The binder covers a surface of its target, a PadR N-terminal domain-containing transcription regulator from Actinomycetes, that runs from a group of helices onto neighbouring strands and a loop. Aromatic side chains lie among polar and charged ones here, and the 63-residue minibinder lays two helices across them.

Target sequence: MTEEHSFGDWIRPALPLLLLDMLSHAPSHGYGLIEQLRELGFDVRGTTVYPQLTKLQHANLVSSHWQTPETGPARKILTITSEGQRHRDTLQRQWLSLQQTLNTTLDSPPPPETTPTNHTVGAP

Starting binder: SDPEEDDLREIAEEMRELYEEQLKKDPSGTGSLSILLRDILRNFREDFEAYKAWYERERRRRQ

Predicted starting complex, target first:
């Protein structure tokens, strides 16, 4: 039994990065991407994944073509584009920056219980 | 039963419900969200119909 990961609302903003990253390693079809996410322990629904895939295609970050193997069903194979690769790299950098900021902020001890003596209002 | 077919059927039902709910808000279906949901449903249906066609041929061959 794969250990379940529940990220609540956090999975949705990560999903474009996850999908582009998986496609950067190998082309795949829609249901296959759902299976790969589940194997990694993400509890994803098709109604969450397919809208993201369609948006990526509309943005030209992913392309598709039909492949009909000698055995098995015809599949629409999704492939990351050059624009998609650049976007994946940007999302990864943004995620790493967020991770570092959150870790630093959440690891800071709470301030002492004192009345603030310094209150500065920034001017535009 | 086939787990992939079962999953795909469940997705199809949920996607149809989402689209029908959106059409109550936009009966003409011309709003940008309505068009997006239509495109999402079409993309999914293409995958589902291709899978169903293959599965039915496989079932007949195995009989």
């Amino acid at each position: 039994m794969t250990e379940e990961h529940s990220f609540g609302d956090w999975i949705r903003p990560a999903l474009p990065l996850l999908l582009l990253d998986m496609l950067s390693h190998a082309p795949s079809h829609g249901y296959g991407l759902i299976e790969q996410l589940r194997e990694l322990g993400f509890d994803v629904r098709g109604t969450t994944v397919y809208p993201q895939l369609t948006k990526l295609q509309h943005a030209n970050l992913v392309s598709s073509h039909w492949q009909t193997p000698e055995t098995g069903p015809a599949r629409k194979i999704l492939t990351i584009t050059s624009e998609g690769q650049r976007h994946r790299d940007t999302l990864q950098r943004q995620w790493l920056s967020l991770q570092q900021t959150l870790n630093t902020t959440l690891d800071s001890p709470p301030p002492p219980e004192t009345t603030p003596t310094n209150h500065t209002v920034g001017a535009p | 039963s086939d787990p992939e077919e079962d999953d795909l059927r469940e997705i199809a039902e949920e996607m149809r419900e989402l689209y029908e709910e959106q059409l109550k808000k936009d009966p003409s279906g011309t709003g940008s969200l309505s068009i997006l949901l239509r495109d999402i449903l079409r993309n999914f249906r293409e995958d589902f119909e291709a899978y169903k066609a293959w599965y039915e041929r496989e079932r007949r061959r195995r009989q």

All structures and binding changes here come from a model's prediction of each variant's interface, not from measurement. Each step makes one mutation in the running best and is compared with it.

## Step 1: F44E

What happens when F44E puts a glutamate in the binder's second helix? Predicted binding is stronger, and the mutation is kept. Glu44 rests against target Tyr50 as the phenylalanine did, and binder Ile11 now reaches that tyrosine too. Removing the bulky ring may let both helices settle around it.

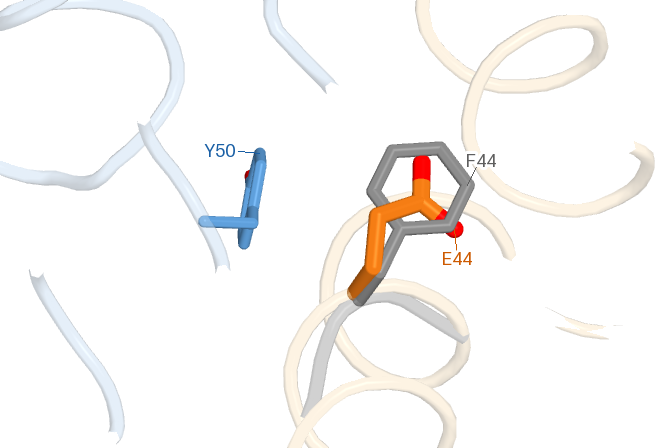
F44E beside target Tyr50, with the old side chain in gray, the new one in orange and the target in blue. Only one of the repeated predictions is pictured each time, with dashes for its possible hydrogen bonds; only those that persist from model to model count as bonds in the text.

## Step 2: E5L

Does E5L, in the first helix, make a difference? It strengthens predicted binding and joins the running best. Neither side chain makes a lasting contact with the target, so contacts do not explain the gain. Leucine might help stabilize the binder's own helix.

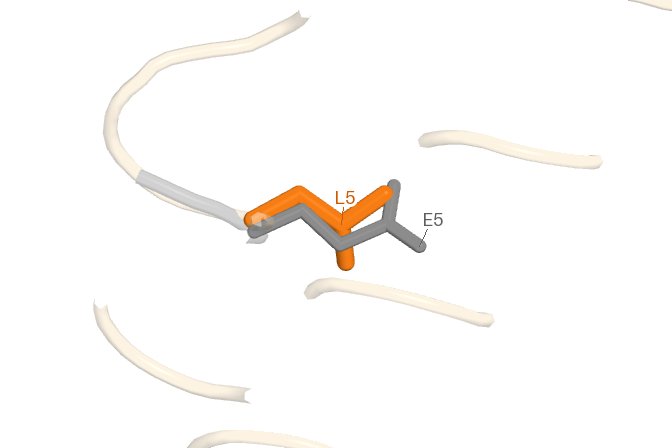
E5L, with no target residue near enough to draw.

## Step 3: D47I

How does the second helix take D47I? Predicted binding is far weaker. Binder Asp47 lies against target Tyr50 and hydrogen-bonds to it, whereas the variant cannot be placed reliably on the target. Isoleucine's side chain cannot form that bond, a likely reason for the drop.

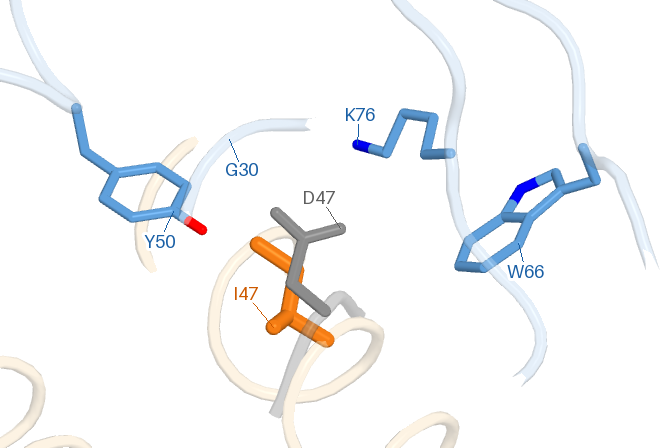
D47I laid onto the earlier design's pose, with target Gly30, Tyr50, Trp66 and Lys76.

## Step 4: E14K

What does reversing a first-helix charge with E14K do? It weakens predicted binding. Lys14 still touches target Thr47, but the glutamate's salt bridge to target Arg45 is gone. A positive side chain is probably a poorer neighbour for that arginine.

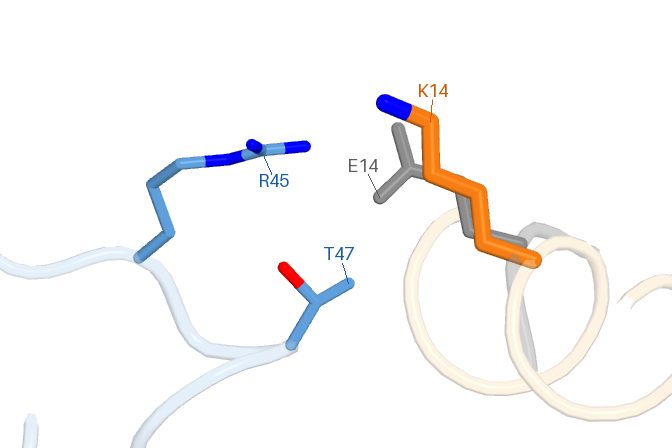
E14K with target Arg45 and Thr47.

## Step 5: L8I

Does swapping leucine for its isomer, L8I, matter? Yes, predicted binding becomes much weaker. Both side chains reach from the first helix to target Tyr31, so the contacts give no clear cause. Isoleucine branches closer to the backbone, which may suit the helix or the fit against the ring less well.

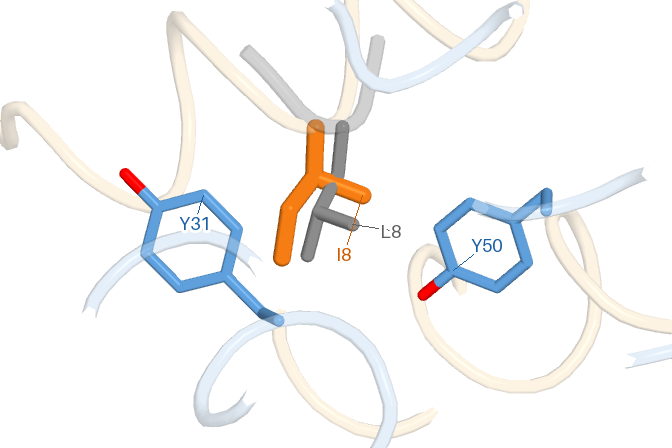
L8I with target Tyr31 and Tyr50.

## Step 6: W54M

What follows from W54M, farther along the second helix? The variant is predicted to bind far more weakly. Binder Trp54 lies against Gly72 and Pro73 in the target's loop, and with methionine the model finds no dependable arrangement of the complex. A flexible chain may be a poor substitute for a flat ring there.

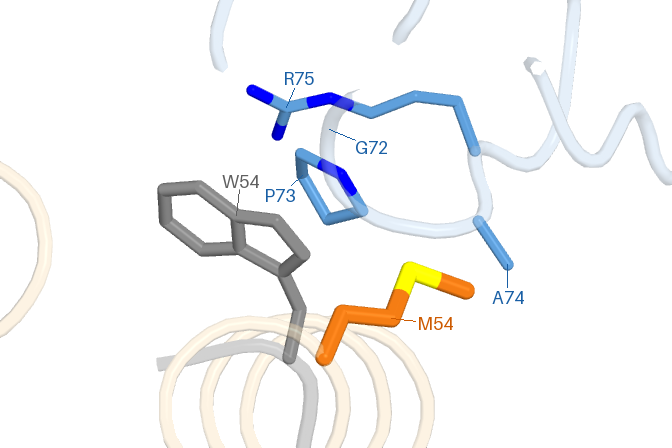
W54M overlaid on the earlier design's pose, with target Gly72, Pro73, Ala74 and Arg75.

## Step 7: D39M

How does D39M, also in the second helix, fare? Predicted binding weakens. Binder Asp39 both touches target His58 and hydrogen-bonds to it, while methionine keeps only the touch. This suggests that the histidine favors a polar partner.

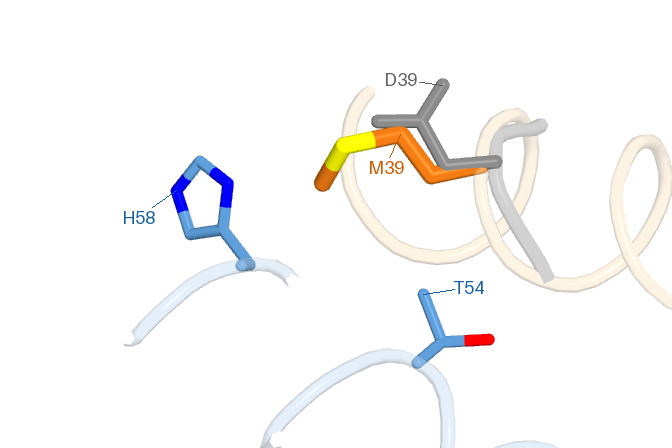
D39M with target Thr54 and His58.

## Step 8: D47K

What if binder position 47 takes a positive charge, through D47K? Predicted binding falls sharply. The aspartate's hydrogen bond to target Tyr50 gives way to a complex too uncertain to interpret. Since isoleucine and lysine both do badly, the position seems to need a short, negatively charged hydrogen-bond acceptor.

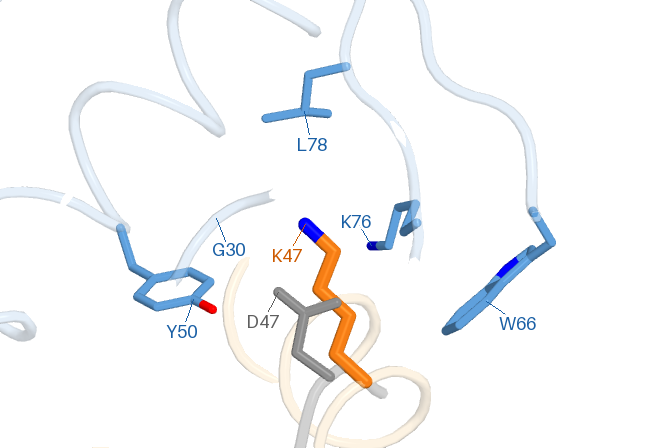
D47K laid onto the earlier design's pose, with target Gly30, Tyr50, Trp66, Lys76 and Leu78.

## Step 9: D7P

What is the effect of D7P in the first helix? Much weaker binding is predicted. Binder Asp7 sits against target Tyr31, hydrogen-bonds to it and forms a salt bridge with target Arg38, while the variant has no trustworthy placement. Proline can make neither polar link and tends to disrupt helices, so either effect could be responsible.

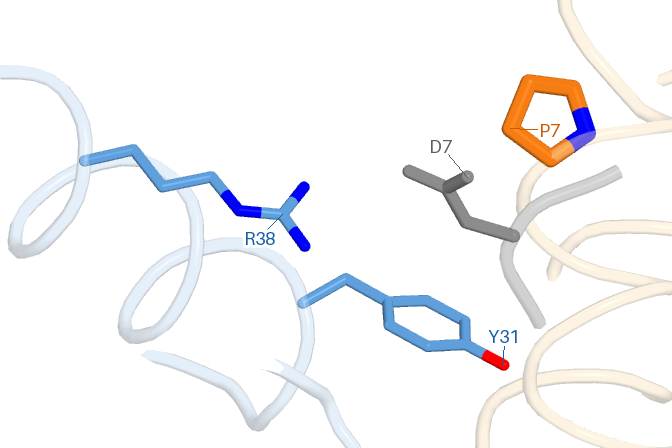
D7P with target Tyr31 and Arg38.

## Step 10: W54L

How does W54L compare with the running best? Its predicted binding is far weaker. The tryptophan that covers target Gly72 and Pro73 is gone, and the model is again unsure where the binder sits. Taken with the methionine result, this implies that hydrophobicity alone is not enough at this loop.

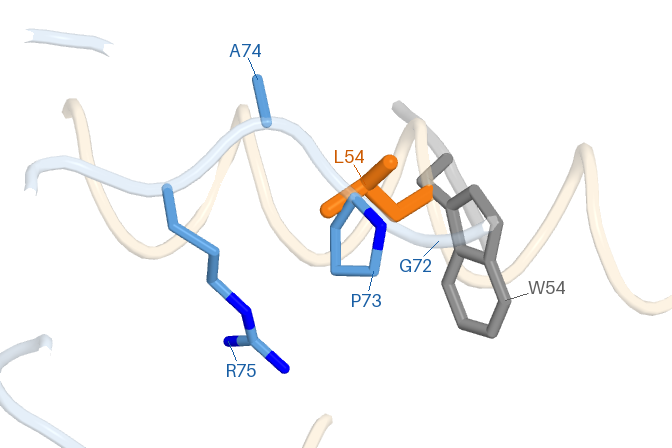
W54L superimposed on the earlier design's pose, with target Gly72, Pro73, Ala74 and Arg75.

## Step 11: I40T

What comes of I40T, which brings a hydroxyl to the second helix? Predicted binding is stronger, and the mutation is carried forward with F44E and E5L.

Binder Ile40 leans on target Tyr50, Pro51 and Thr54. Threonine holds on to the tyrosine and proline and makes a hydrogen bond to Thr54. Elsewhere, binder Met15 gains contact with target Pro51, binder Leu18 with target Thr47, and binder Leu36 with target Thr54. The smaller, polar side chain may both satisfy the target's hydroxyl and let the helices sit closer.

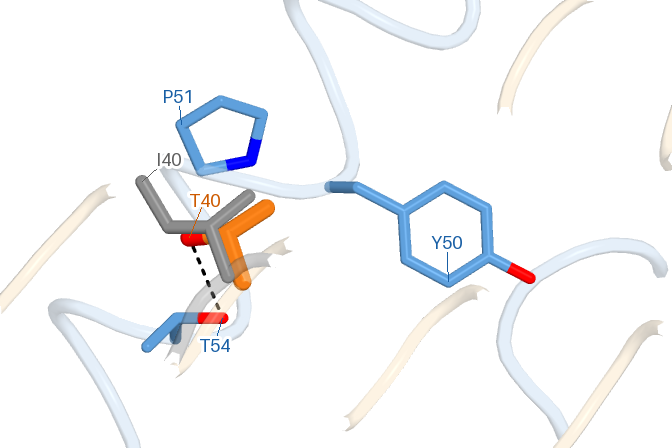
I40T with target Tyr50, Pro51 and Thr54.

## Step 12: W54H

What does histidine do at binder position 54, in W54H? Predicted binding is about the same, and the running best keeps its tryptophan. His54 covers target Gly72 and Pro73 as Trp54 does. Set beside methionine and leucine, this suggests that the loop wants a flat aromatic ring, and that a small one can serve.

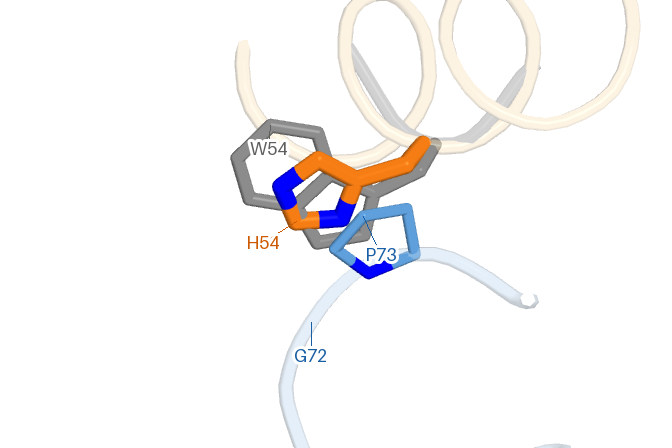
W54H with target Gly72 and Pro73.

## Step 13: A50V

Does adding bulk to the second helix with A50V change anything? Predicted binding hardly moves, so alanine stays. Either side chain nestles against target Trp66 and Ala74. There appears to be room for valine but no reward for it.

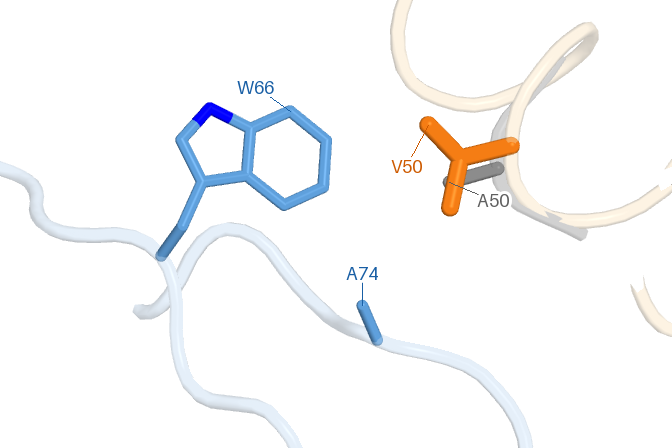
A50V with target Trp66 and Ala74.

## Step 14: E46F

What happens when E46F trades a second-helix charge for a ring? Binding is predicted to be weaker. Phe46 still meets target Trp66 but lacks the glutamate's salt bridge to target Lys76. Binder Asn43 also loses its hydrogen bond to target Thr54, and binder Asp47 and Ala50 lose their packing against target Tyr50 and Trp66, respectively. The salt bridge may hold this stretch in place, or the ring may push it aside.

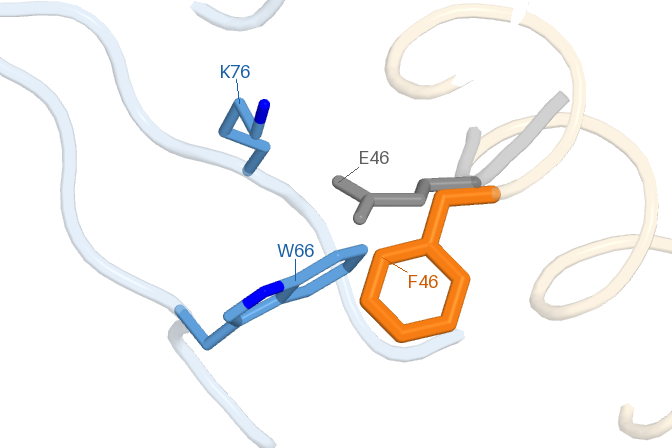
E46F with target Trp66 and Lys76.

## Step 15: Y51L

How does the second helix respond to Y51L? Predicted binding is essentially unchanged, and the mutation is not kept. Binder Tyr51 touches target Pro73 and Arg75, while leucine reaches only the proline. Binder Leu8 gains contact with target Tyr50 as binder Ala50 parts from target Ala74, so the shifts may offset each other.

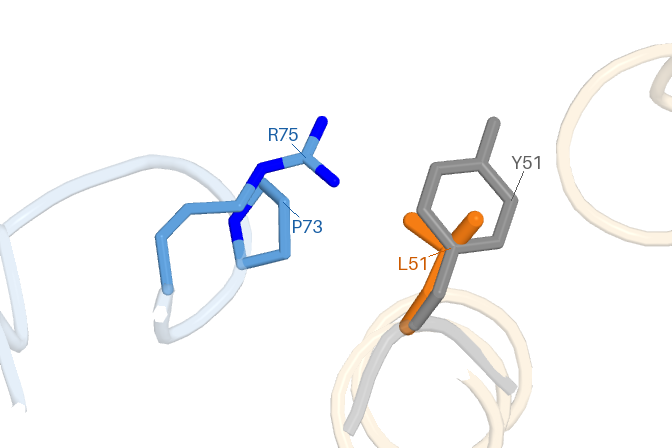
Y51L with target Pro73 and Arg75.

## Step 16: E4W

What does E4W do near the start of the first helix? It makes predicted binding weaker. Binder Glu4 rests on target Tyr31 and forms a salt bridge with target Arg75, though it lies near the like charge of target Glu35. Tryptophan lies against Tyr31 and Glu35, but the bridge disappears, as does binder Tyr51's contact with Arg75. Engaging that arginine seems to matter more than relieving the repulsion.

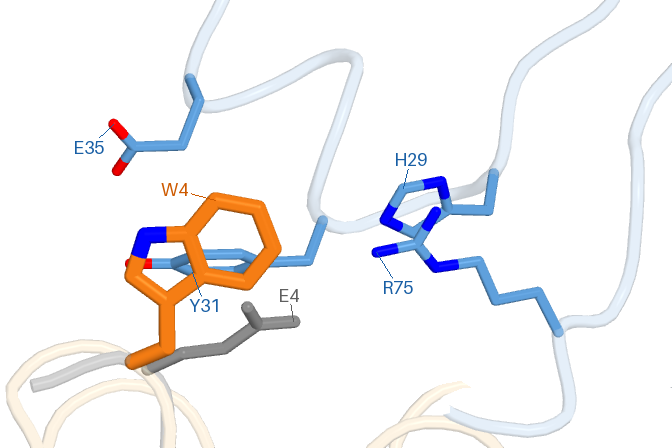
E4W with target His29, Tyr31, Glu35 and Arg75.

## Step 17: P3L

Does P3L, one position earlier, alter the result? Predicted binding stays about level, and the proline remains. Both side chains only graze target Tyr31, which probably leaves this position little influence.

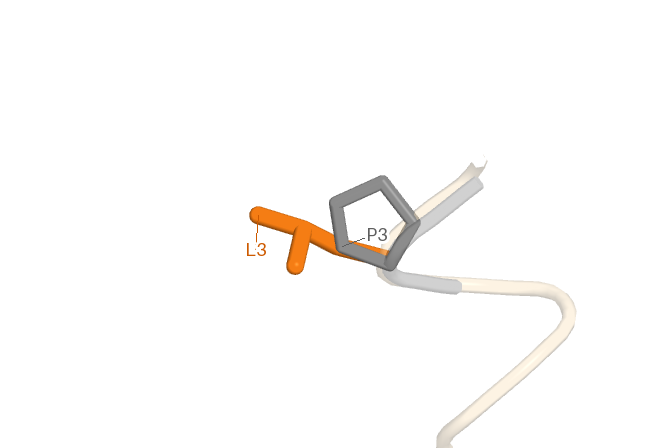
P3L, with no target residue close enough to show.

## What this target wants

The best design overall carries F44E, E5L and I40T. Its predicted binding is far stronger than the starting binder's, and its interface is modelled with confidence.

Final binder: SDPELDDLREIAEEMRELYEEQLKKDPSGTGSLSILLRDTLRNEREDFEAYKAWYERERRRRQ

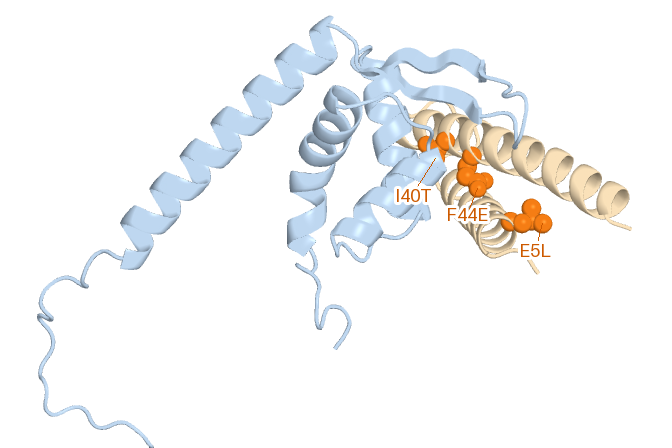
The whole final complex, with the target in pale blue, the binder in pale orange and the side chains from E5L, I40T and F44E as orange spheres.

The predictions favor a binder built around two target tyrosines. At target Tyr31, they favor leucine at binder position 8, with the acidic Glu4 and Asp7 reaching target Arg75 and Arg38. At target Tyr50, they favor a hydrogen-bonding aspartate at binder position 47, glutamate over phenylalanine at 44, and a threonine at 40 that also bonds to target Thr54.

Around this core, the predictions favor binder Asp39 facing target His58, binder Glu46 facing target Lys76, and a flat ring at binder position 54 against the target's Gly72 and Pro73. Leucine is preferred to glutamate at binder position 5, away from the contacts, while positions 3, 50 and 51 tolerate the substitutions tried.

The changes to avoid, by these predictions, are replacing the binder's bonded acidic residues with hydrophobic ones, reversing the charge at 14 or 47, and placing proline at 7, isoleucine at 8 or a non-aromatic side chain at 54.